# Nanobody mutations against a halobacterial UspA domain-containing protein

Target, a UspA domain-containing protein from Halobacteria: MTRVLVPIDGSSQSTDALEEAFDLFPDAEIHVLHVIQVTRVPSDPEMTPYEYAKKKGQAFLEDAATTADTHDREIKTALIEGHSARTILRYIDEHDIDHVVMGSTGRSGMSRVLLGSVAEAVTRRSPVSVTIVR

Starting nanobody (VHH), numbered sequentially like the target: QVQLQESGGGLVQAGGSLRLSCAASGNINIFNGMGWYRQAPGKERELVAGITSSGITNYADSVKGRFTISRDNAKNTVYLQMNSLKPEDTAVYYCAVRQVSLIPGSGPIYYWGQGTQVTVSS

Structure prediction before any mutation:
């Protein structure tokens, strides 16, 4: 069974990547990963920065699950704290991922940047094929 | 544990309307999916409609334009307004809560209600 990884971050580009993965790999086991980054979360006096980032990541994965249901697809999910590119690369190895589908940029979506730093690092270092969705 | 309590089923004439509701209680993530599935005799359970805490919705093609899903996050309650009912809509309707598992690489966890019968007569 082909296993495809789709990293997401709540951006429209990561949602587009997920939908493209369903189209490109109609029979694959789809894994949707969000990497928790606590260093830049907003202050919330009622919860820790980690707790806030974790709950936000849960919401991103729930939205991904609903997107998958719209396409009559099942997904596997993962919510992992760490450095984005490093965590993605470790997941590829640990879960026997055969292909990565990801957006060209993340939440920053800077218009002058053709390929975000996470996508660049994953593309450069991935042991498997990577499809970049614009 | 998550407990689901459905209400609003019953018998209705074709063309009529029903409103289902389902209250969820227990250890529920703030961000979750809620929805309605149905199972007619001799058929597999199928998705009818779903909605996330953020309001993202989906519908089966067979009910689009006739059914509307909504939720009250403060009450952890999901509603299904069913209009223009047809005999083909006759089924047991199940409320569900979907929660993303914290175990990496696993599928979402579903919690199910006991079901409520909807019967549409001609």
């Amino acid at each position: 069974m082909t296993r495809v990884l789709v990293p997401i971050d709540g951006s429209s580009q990561s949602t587009d990547a997920l939908e493209e993965a369903f189209d490109l790999f109609p029979d694959a086991e789809i894994h949707v990963l969000h990497v928790i980054q606590v260093t830049r979360v907003p202050s919330d006096p009622e919860m820790t920065p980690y707790e806030y980032a974790k709950k936000k990541g849960q919401a991103f994965l729930e939205d991904a699950a609903t997107t998958a249901d719209t396409h009559d697809r099942e997904i596997k999910t993962a919510l992992i704290e760490g450095h984005s590119a490093r965590t993605i690369l470790r997941y590829i190895d640990e879960h026997d991922i055969d292909h990565v589908v990801m957006g060209s940029t993340g939440r920053s979506g800077m218009s002058r940047v053709l390929l975000g730093s996470v996508a660049e690092a994953v593309t450069r270092r991935s042991p498997v094929s990577v499809t970049i969705v614009r | 544990q998550v407990q689901l309590q459905e209400s609003g089923g019953g018998l209705v004439q074709a063309g009529g309307s029903l409103r289902l509701s389902c209250a969820a209680s227990g250890n529920i993530n703030i961000f979750n999916g809620m929805g309605w599935y149905r199972q007619a005799p001799g058929k597999e359970r199928e998705l009818v409609a779903g909605i996330t805490s953020s309001g993202i919705t989906n519908y089966a093609d067979s009910v689009k334009g006739r059914f509307t899903i909504s939720r009250d996050n403060a009450k952890n309650t999901v509603y299904l307004q069913m209009n223009s009912l047809k005999p083909e809509d006759t089924a047991v309707y199940y409320c569900a809560v979907r929660q993303v598992s914290l175990i990496p690489g696993s599928g979402p966890i579903y919690y199910w209600g006991q079901g409520t019968q909807v019967t549409v007569s001609s």

All complexes described here are modeled, and the binding outcomes drawn from them are predictions, not measurements.

## V100S

V100S is expected to reduce affinity sharply relative to the starting baseline. In CDR3, V100 rests against target L61, E62 and T77, between a helix and a strand, and its backbone hydrogen-bonds to E62. The mutant cannot be placed reliably, perhaps because small, polar serine fills this partly nonpolar space poorly.

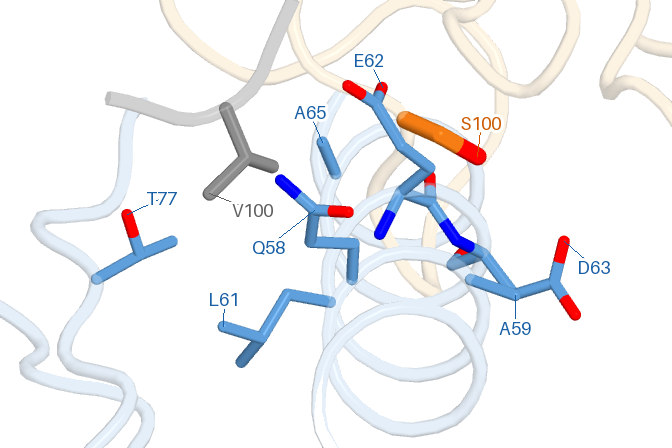
V100S overlaid on the baseline pose near target L61, E62 and T77, with the old side chain gray, the new one orange and target residues blue. These views use one predicted model apiece and draw its polar contacts as dashes; the text follows the consensus of the predictions, so the two can differ.

## F31N+N32S+Q99E

This mutant is less likely to bind, by the model. CDR1 residue F31 lies against target K55 and A59, while binder N32 and Q99 only graze target E62. A new glutamate near E62 could be repelled, but the pose is uncertain and the three effects cannot be separated.

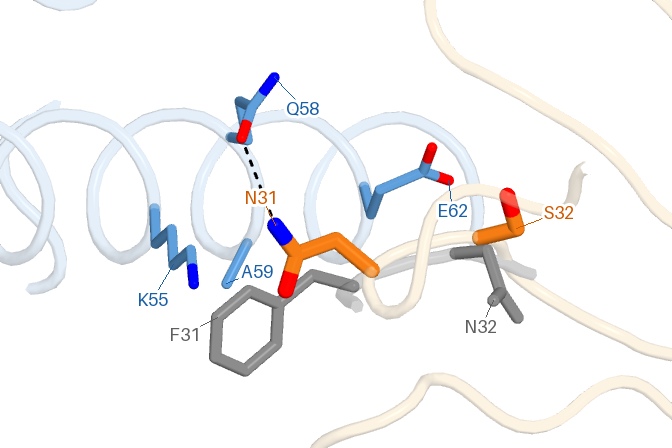
F31N and N32S with target K55, Q58, A59 and E62.

## N32G

Predicted affinity is essentially unchanged by N32G, and the baseline stays. Both residues merely brush target E62, suggesting that this CDR1 side chain contributes little.

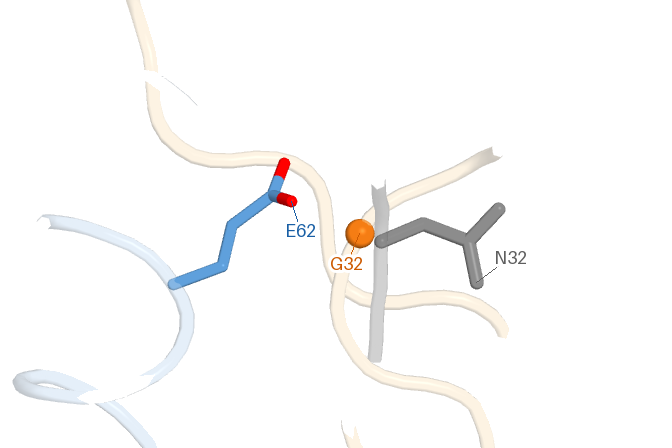
N32G beside target E62.

## N32G+I56R

The pair leaves expected affinity about level and is not adopted. In CDR2, I56's contact with target D63 gives way to a salt bridge from R56 to target E19. The binder gains hydrogen bonds from G32 to E62 and from S53 to D63, but loses those from T52 to D63 and from R98 to the E62 backbone. Gains and losses may cancel.

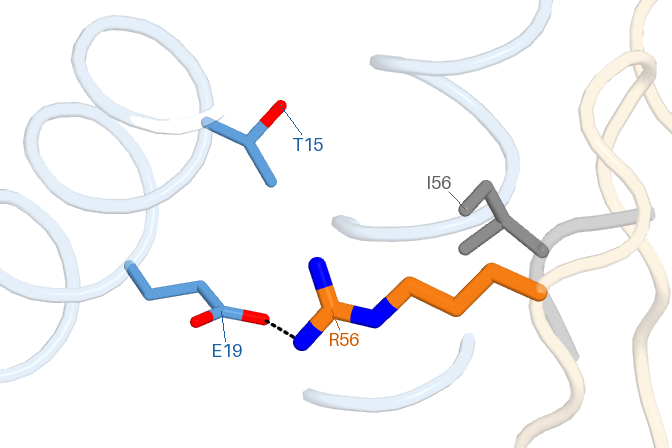
I56R near target T15 and E19, with the old binder overlaid on the new pose.

## P104R

By the model, P104R makes binding less likely. The CDR3 proline sits against I80 on a target strand, and the mutant has no dependable pose. Arginine replaces a compact, rigid ring with a long charged chain, which may suit neither the nonpolar neighbor nor the loop's shape.

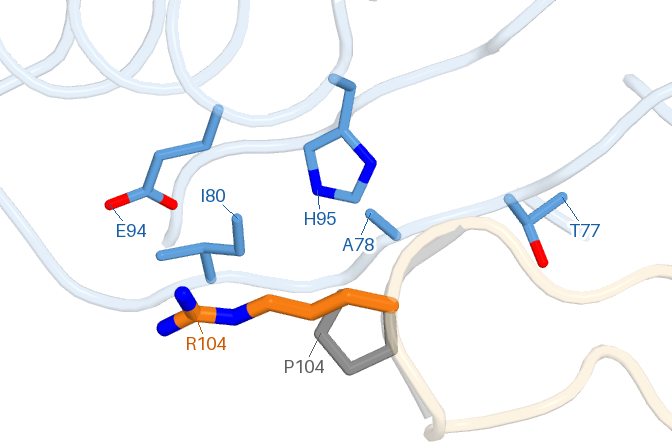
P104R with target T77, A78, I80 and H95.

## N29G

N29G is expected to reduce affinity. CDR1 residue N29 hardly reaches target Q58, so contacts do not explain the result. Glycine may loosen the loop, although the mutant's placement is too uncertain to tell.

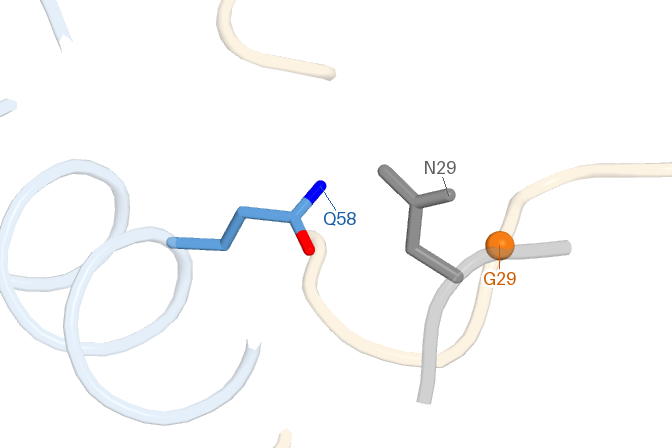
N29G beside target Q58.

## F31L

With F31L, the nanobody is less likely to bind, by the model. Phenylalanine lies against K55 and A59 of the target helix, whereas leucine only skims these and E62. It apparently gives up contact without supplying another interaction.

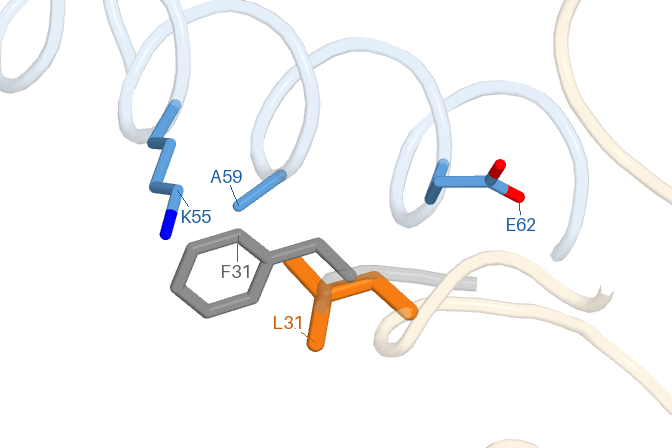
F31L with target K55, A59 and E62.

## R98Q+L102V+G107D

A large reduction in affinity is expected from these CDR3 mutations. In the baseline, R98 forms salt bridges with target E62 and D69, hydrogen-bonds to T66 and the E62 backbone, and touches A65. Binder L102 meets target K54 and Q58, while G107 skims target I75 and K76. Losing the arginine's charge is a plausible cause, but it is not tested alone and no reliable pose emerges.

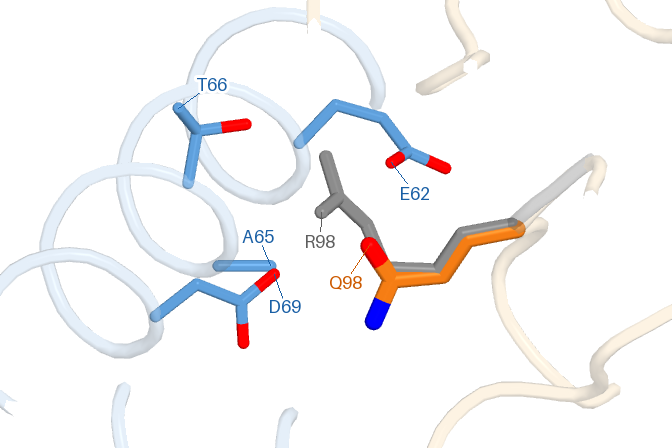
R98Q overlaid on the baseline pose near target E62, A65, T66 and D69.

## V100H

V100H is far less likely to bind, by the model. Its pose is unresolved, but histidine is bulkier and more polar than the valine nestled against target L61, E62 and T77. Together with V100S, this suggests a preference for a compact hydrophobic side chain.

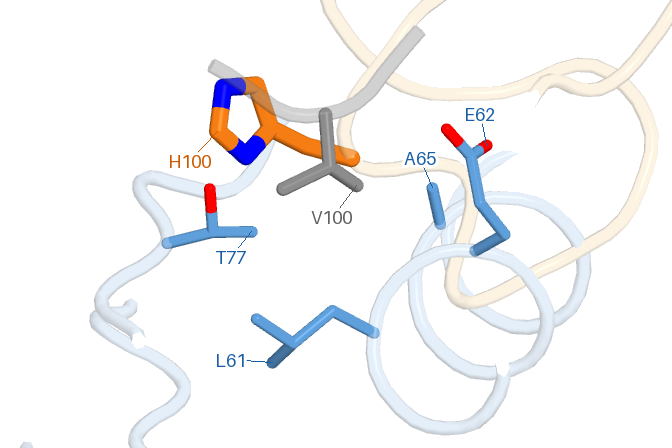
V100H overlaid on the baseline pose near target L61, E62 and T77.

## I30S+F31N+L102V

This combination is expected to enhance affinity and becomes the baseline. In CDR1, N31 hydrogen-bonds to the backbone of target K55 and lies against Q58 and A59, adding a polar bond that phenylalanine's ring cannot make. Binder S30 retreats from K55, V102 keeps no steady target contact, and P104 gains contact with target A78. F31N and L102V each appeared earlier in unfavorable combinations, so no single mutation can take the credit.

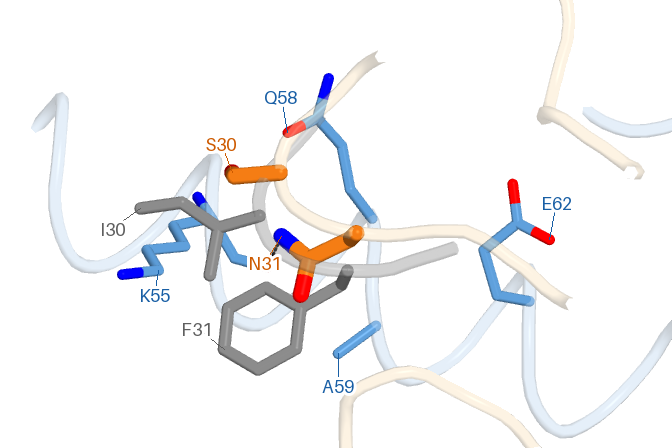
F31N and I30S with target K55, Q58, A59 and E62.

## I56N+G105H+G107M

Binding becomes much less likely, by the model, with these three mutations. In the baseline, binder I56 touches target D63, G105 makes a backbone-to-backbone hydrogen bond with target T77, and G107 grazes I75 and K76. A side chain at 105 might disturb that strand pairing, though the combined changes and uncertain pose leave the cause open.

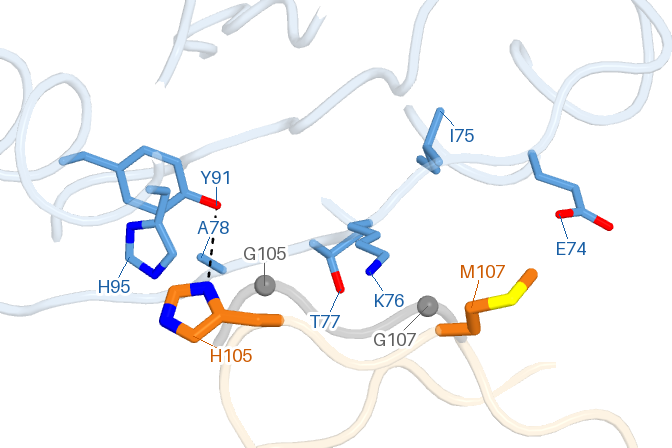
G105H and G107M along target E74 to A78.

## N31S+P104F+Y110R

Together these mutations are expected to reduce affinity greatly. They replace three interacting binder residues: N31, bonded to the target K55 backbone; P104, against target A78; and CDR3 residue Y110, hydrogen-bonded to target D69. Any of these replacements could matter, and the mutant has no trustworthy placement.

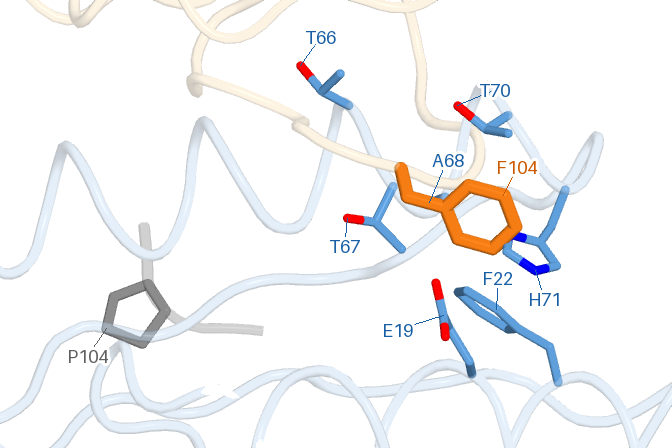
P104F overlaid on the baseline pose, with target E19, F22, T67 and H71 among the residues drawn.

## S53T+S54T

These CDR2 mutations are expected to enhance affinity, and both are carried forward. T54 preserves serine's hydrogen bond to target D63, while position 53 has no lasting target contact before or after. Contacts do not explain the gain, although branched threonines might steady the loop.

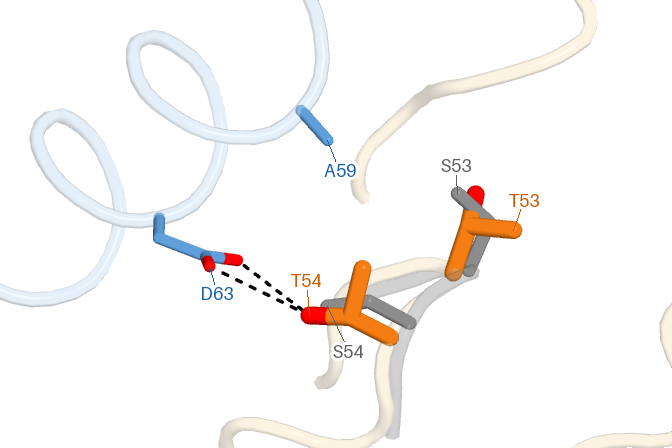
S53T and S54T near target A59 and D63.

## G107F

G107F is expected to enhance affinity substantially and joins the baseline. Where the CDR3 glycine scarcely reached target I75 and K76, phenylalanine lies against E74, I75 and K76, at the junction of a loop and a strand. The ring probably buries nonpolar surface, including the carbon chains of the charged residues. This appears to outweigh a lost hydrogen bond between binder N58 and target T70.

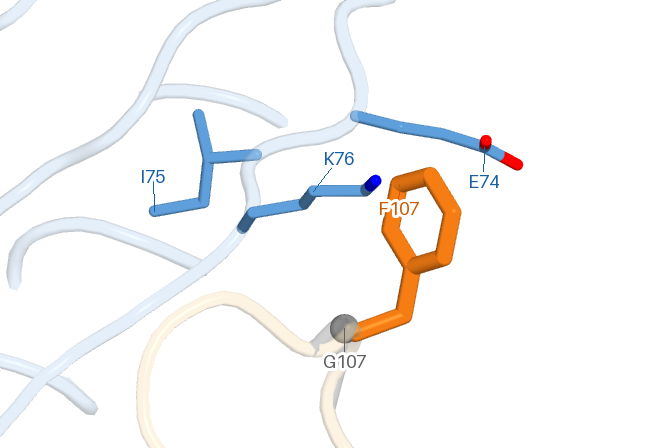
G107F with target E74, I75 and K76.

## N31Y+G33S+Y110G

By the model, this mutant is far less likely to bind. In the baseline, binder N31 bonds to the target K55 backbone, the G33 backbone bonds to target E62, and Y110 only brushes target D69. Larger CDR1 side chains may crowd the helix, but no secure pose or single mutation confirms this.

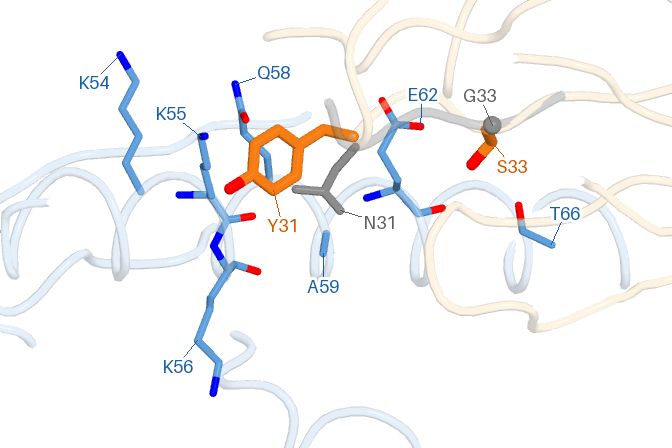
N31Y and G33S overlaid on the baseline pose near target K55, Q58, A59 and E62.

## T52H

A steep reduction in affinity is expected for T52H. The CDR2 threonine fits against target E62, D63 and T66 and hydrogen-bonds to D63. Histidine touches A59 and E62 but lacks that bond, and the bonds from binder G33 to E62 and T54 to D63 also disappear. The larger ring seems to unseat its neighbors.

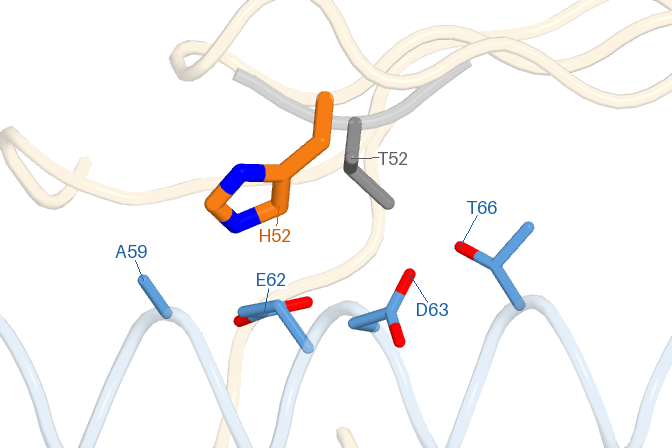
T52H with target A59, E62, D63 and T66.

## Q99S

Q99S makes binding far less likely, by the model, although either CDR3 residue only grazes target E62. Elsewhere, binder T52 loses its bond to target D63 and its contact with T66, while binder N31 shifts from A59 toward K55. New hydrogen bonds, from N31 to target Q58 and framework Y37 to target D69, apparently fail to compensate. Glutamine may act indirectly by supporting the loops.

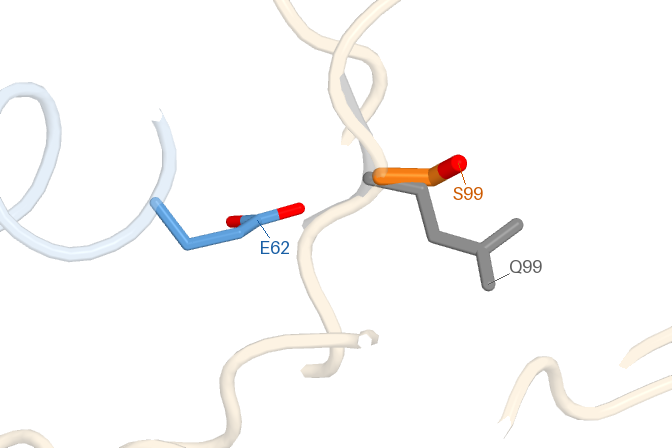
Q99S beside target E62.

## N32Q+P104T+P108T

This set is expected to reduce affinity markedly. Binder P104 rests against target A78 and I80, whereas N32 lightly touches target E62 and P108 skims target I75 and T77. Removing two prolines could relax CDR3, although the pose is unreliable and the mutations are not separated.

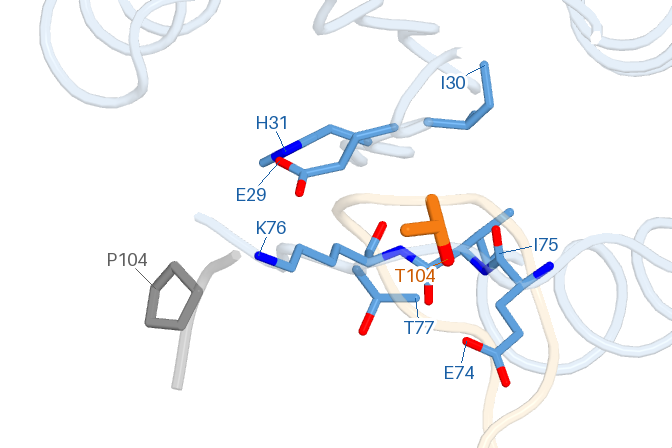
P104T overlaid on the baseline pose, with target H31, I75, K76 and T77 among the residues drawn.

## The resulting design and the target's preferences

The best design carries I30S+F31N+S53T+S54T+L102V+G107F. Its interface is confidently modeled, and it is far more likely to bind, by the model, than the starting nanobody.

Final sequence: QVQLQESGGGLVQAGGSLRLSCAASGNINSNNGMGWYRQAPGKERELVAGITTTGITNYADSVKGRFTISRDNAKNTVYLQMNSLKPEDTAVYYCAVRQVSVIPGSFPIYYWGQGTQVTVSS

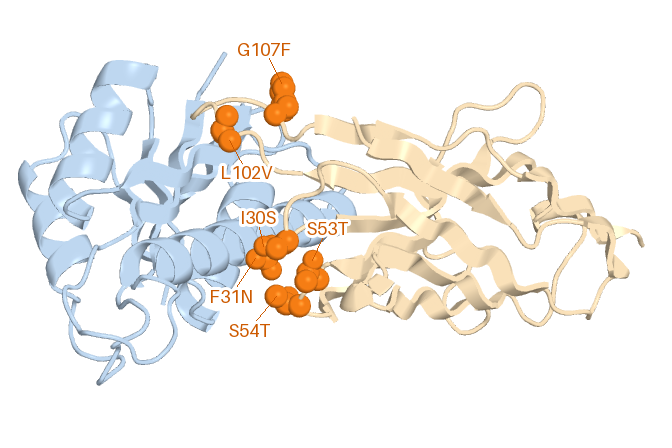
The final complex, with the target pale blue, the binder pale orange and side chains that differ from the start as orange spheres.

Along the target helix, the predictions favor polar partners for the acidic residues. Binder R98 supplies a positive charge to E62 and D69, the small hydroxyl-bearing T52 and T54 bond to D63, and the G33 backbone bonds to E62. Binder N31 reaches the target K55 backbone, though its benefit appears only alongside I30S and L102V.

Toward the neighboring strand, the predictions favor nonpolar contact and backbone pairing. Compact V100 meets target L61 and E62, P104 covers target A78 and I80, and the G105 and S106 backbones pair with target T77. An aromatic ring at binder position 107, against target E74 to K76, gives the clearest predicted gain from one mutation.

The predictions disfavor polar replacements for binder V100, a bulky histidine at 52 and arginine at 104. They also caution against trimming N29 or Q99, since a side chain with little target contact may still help position those that carry the interface.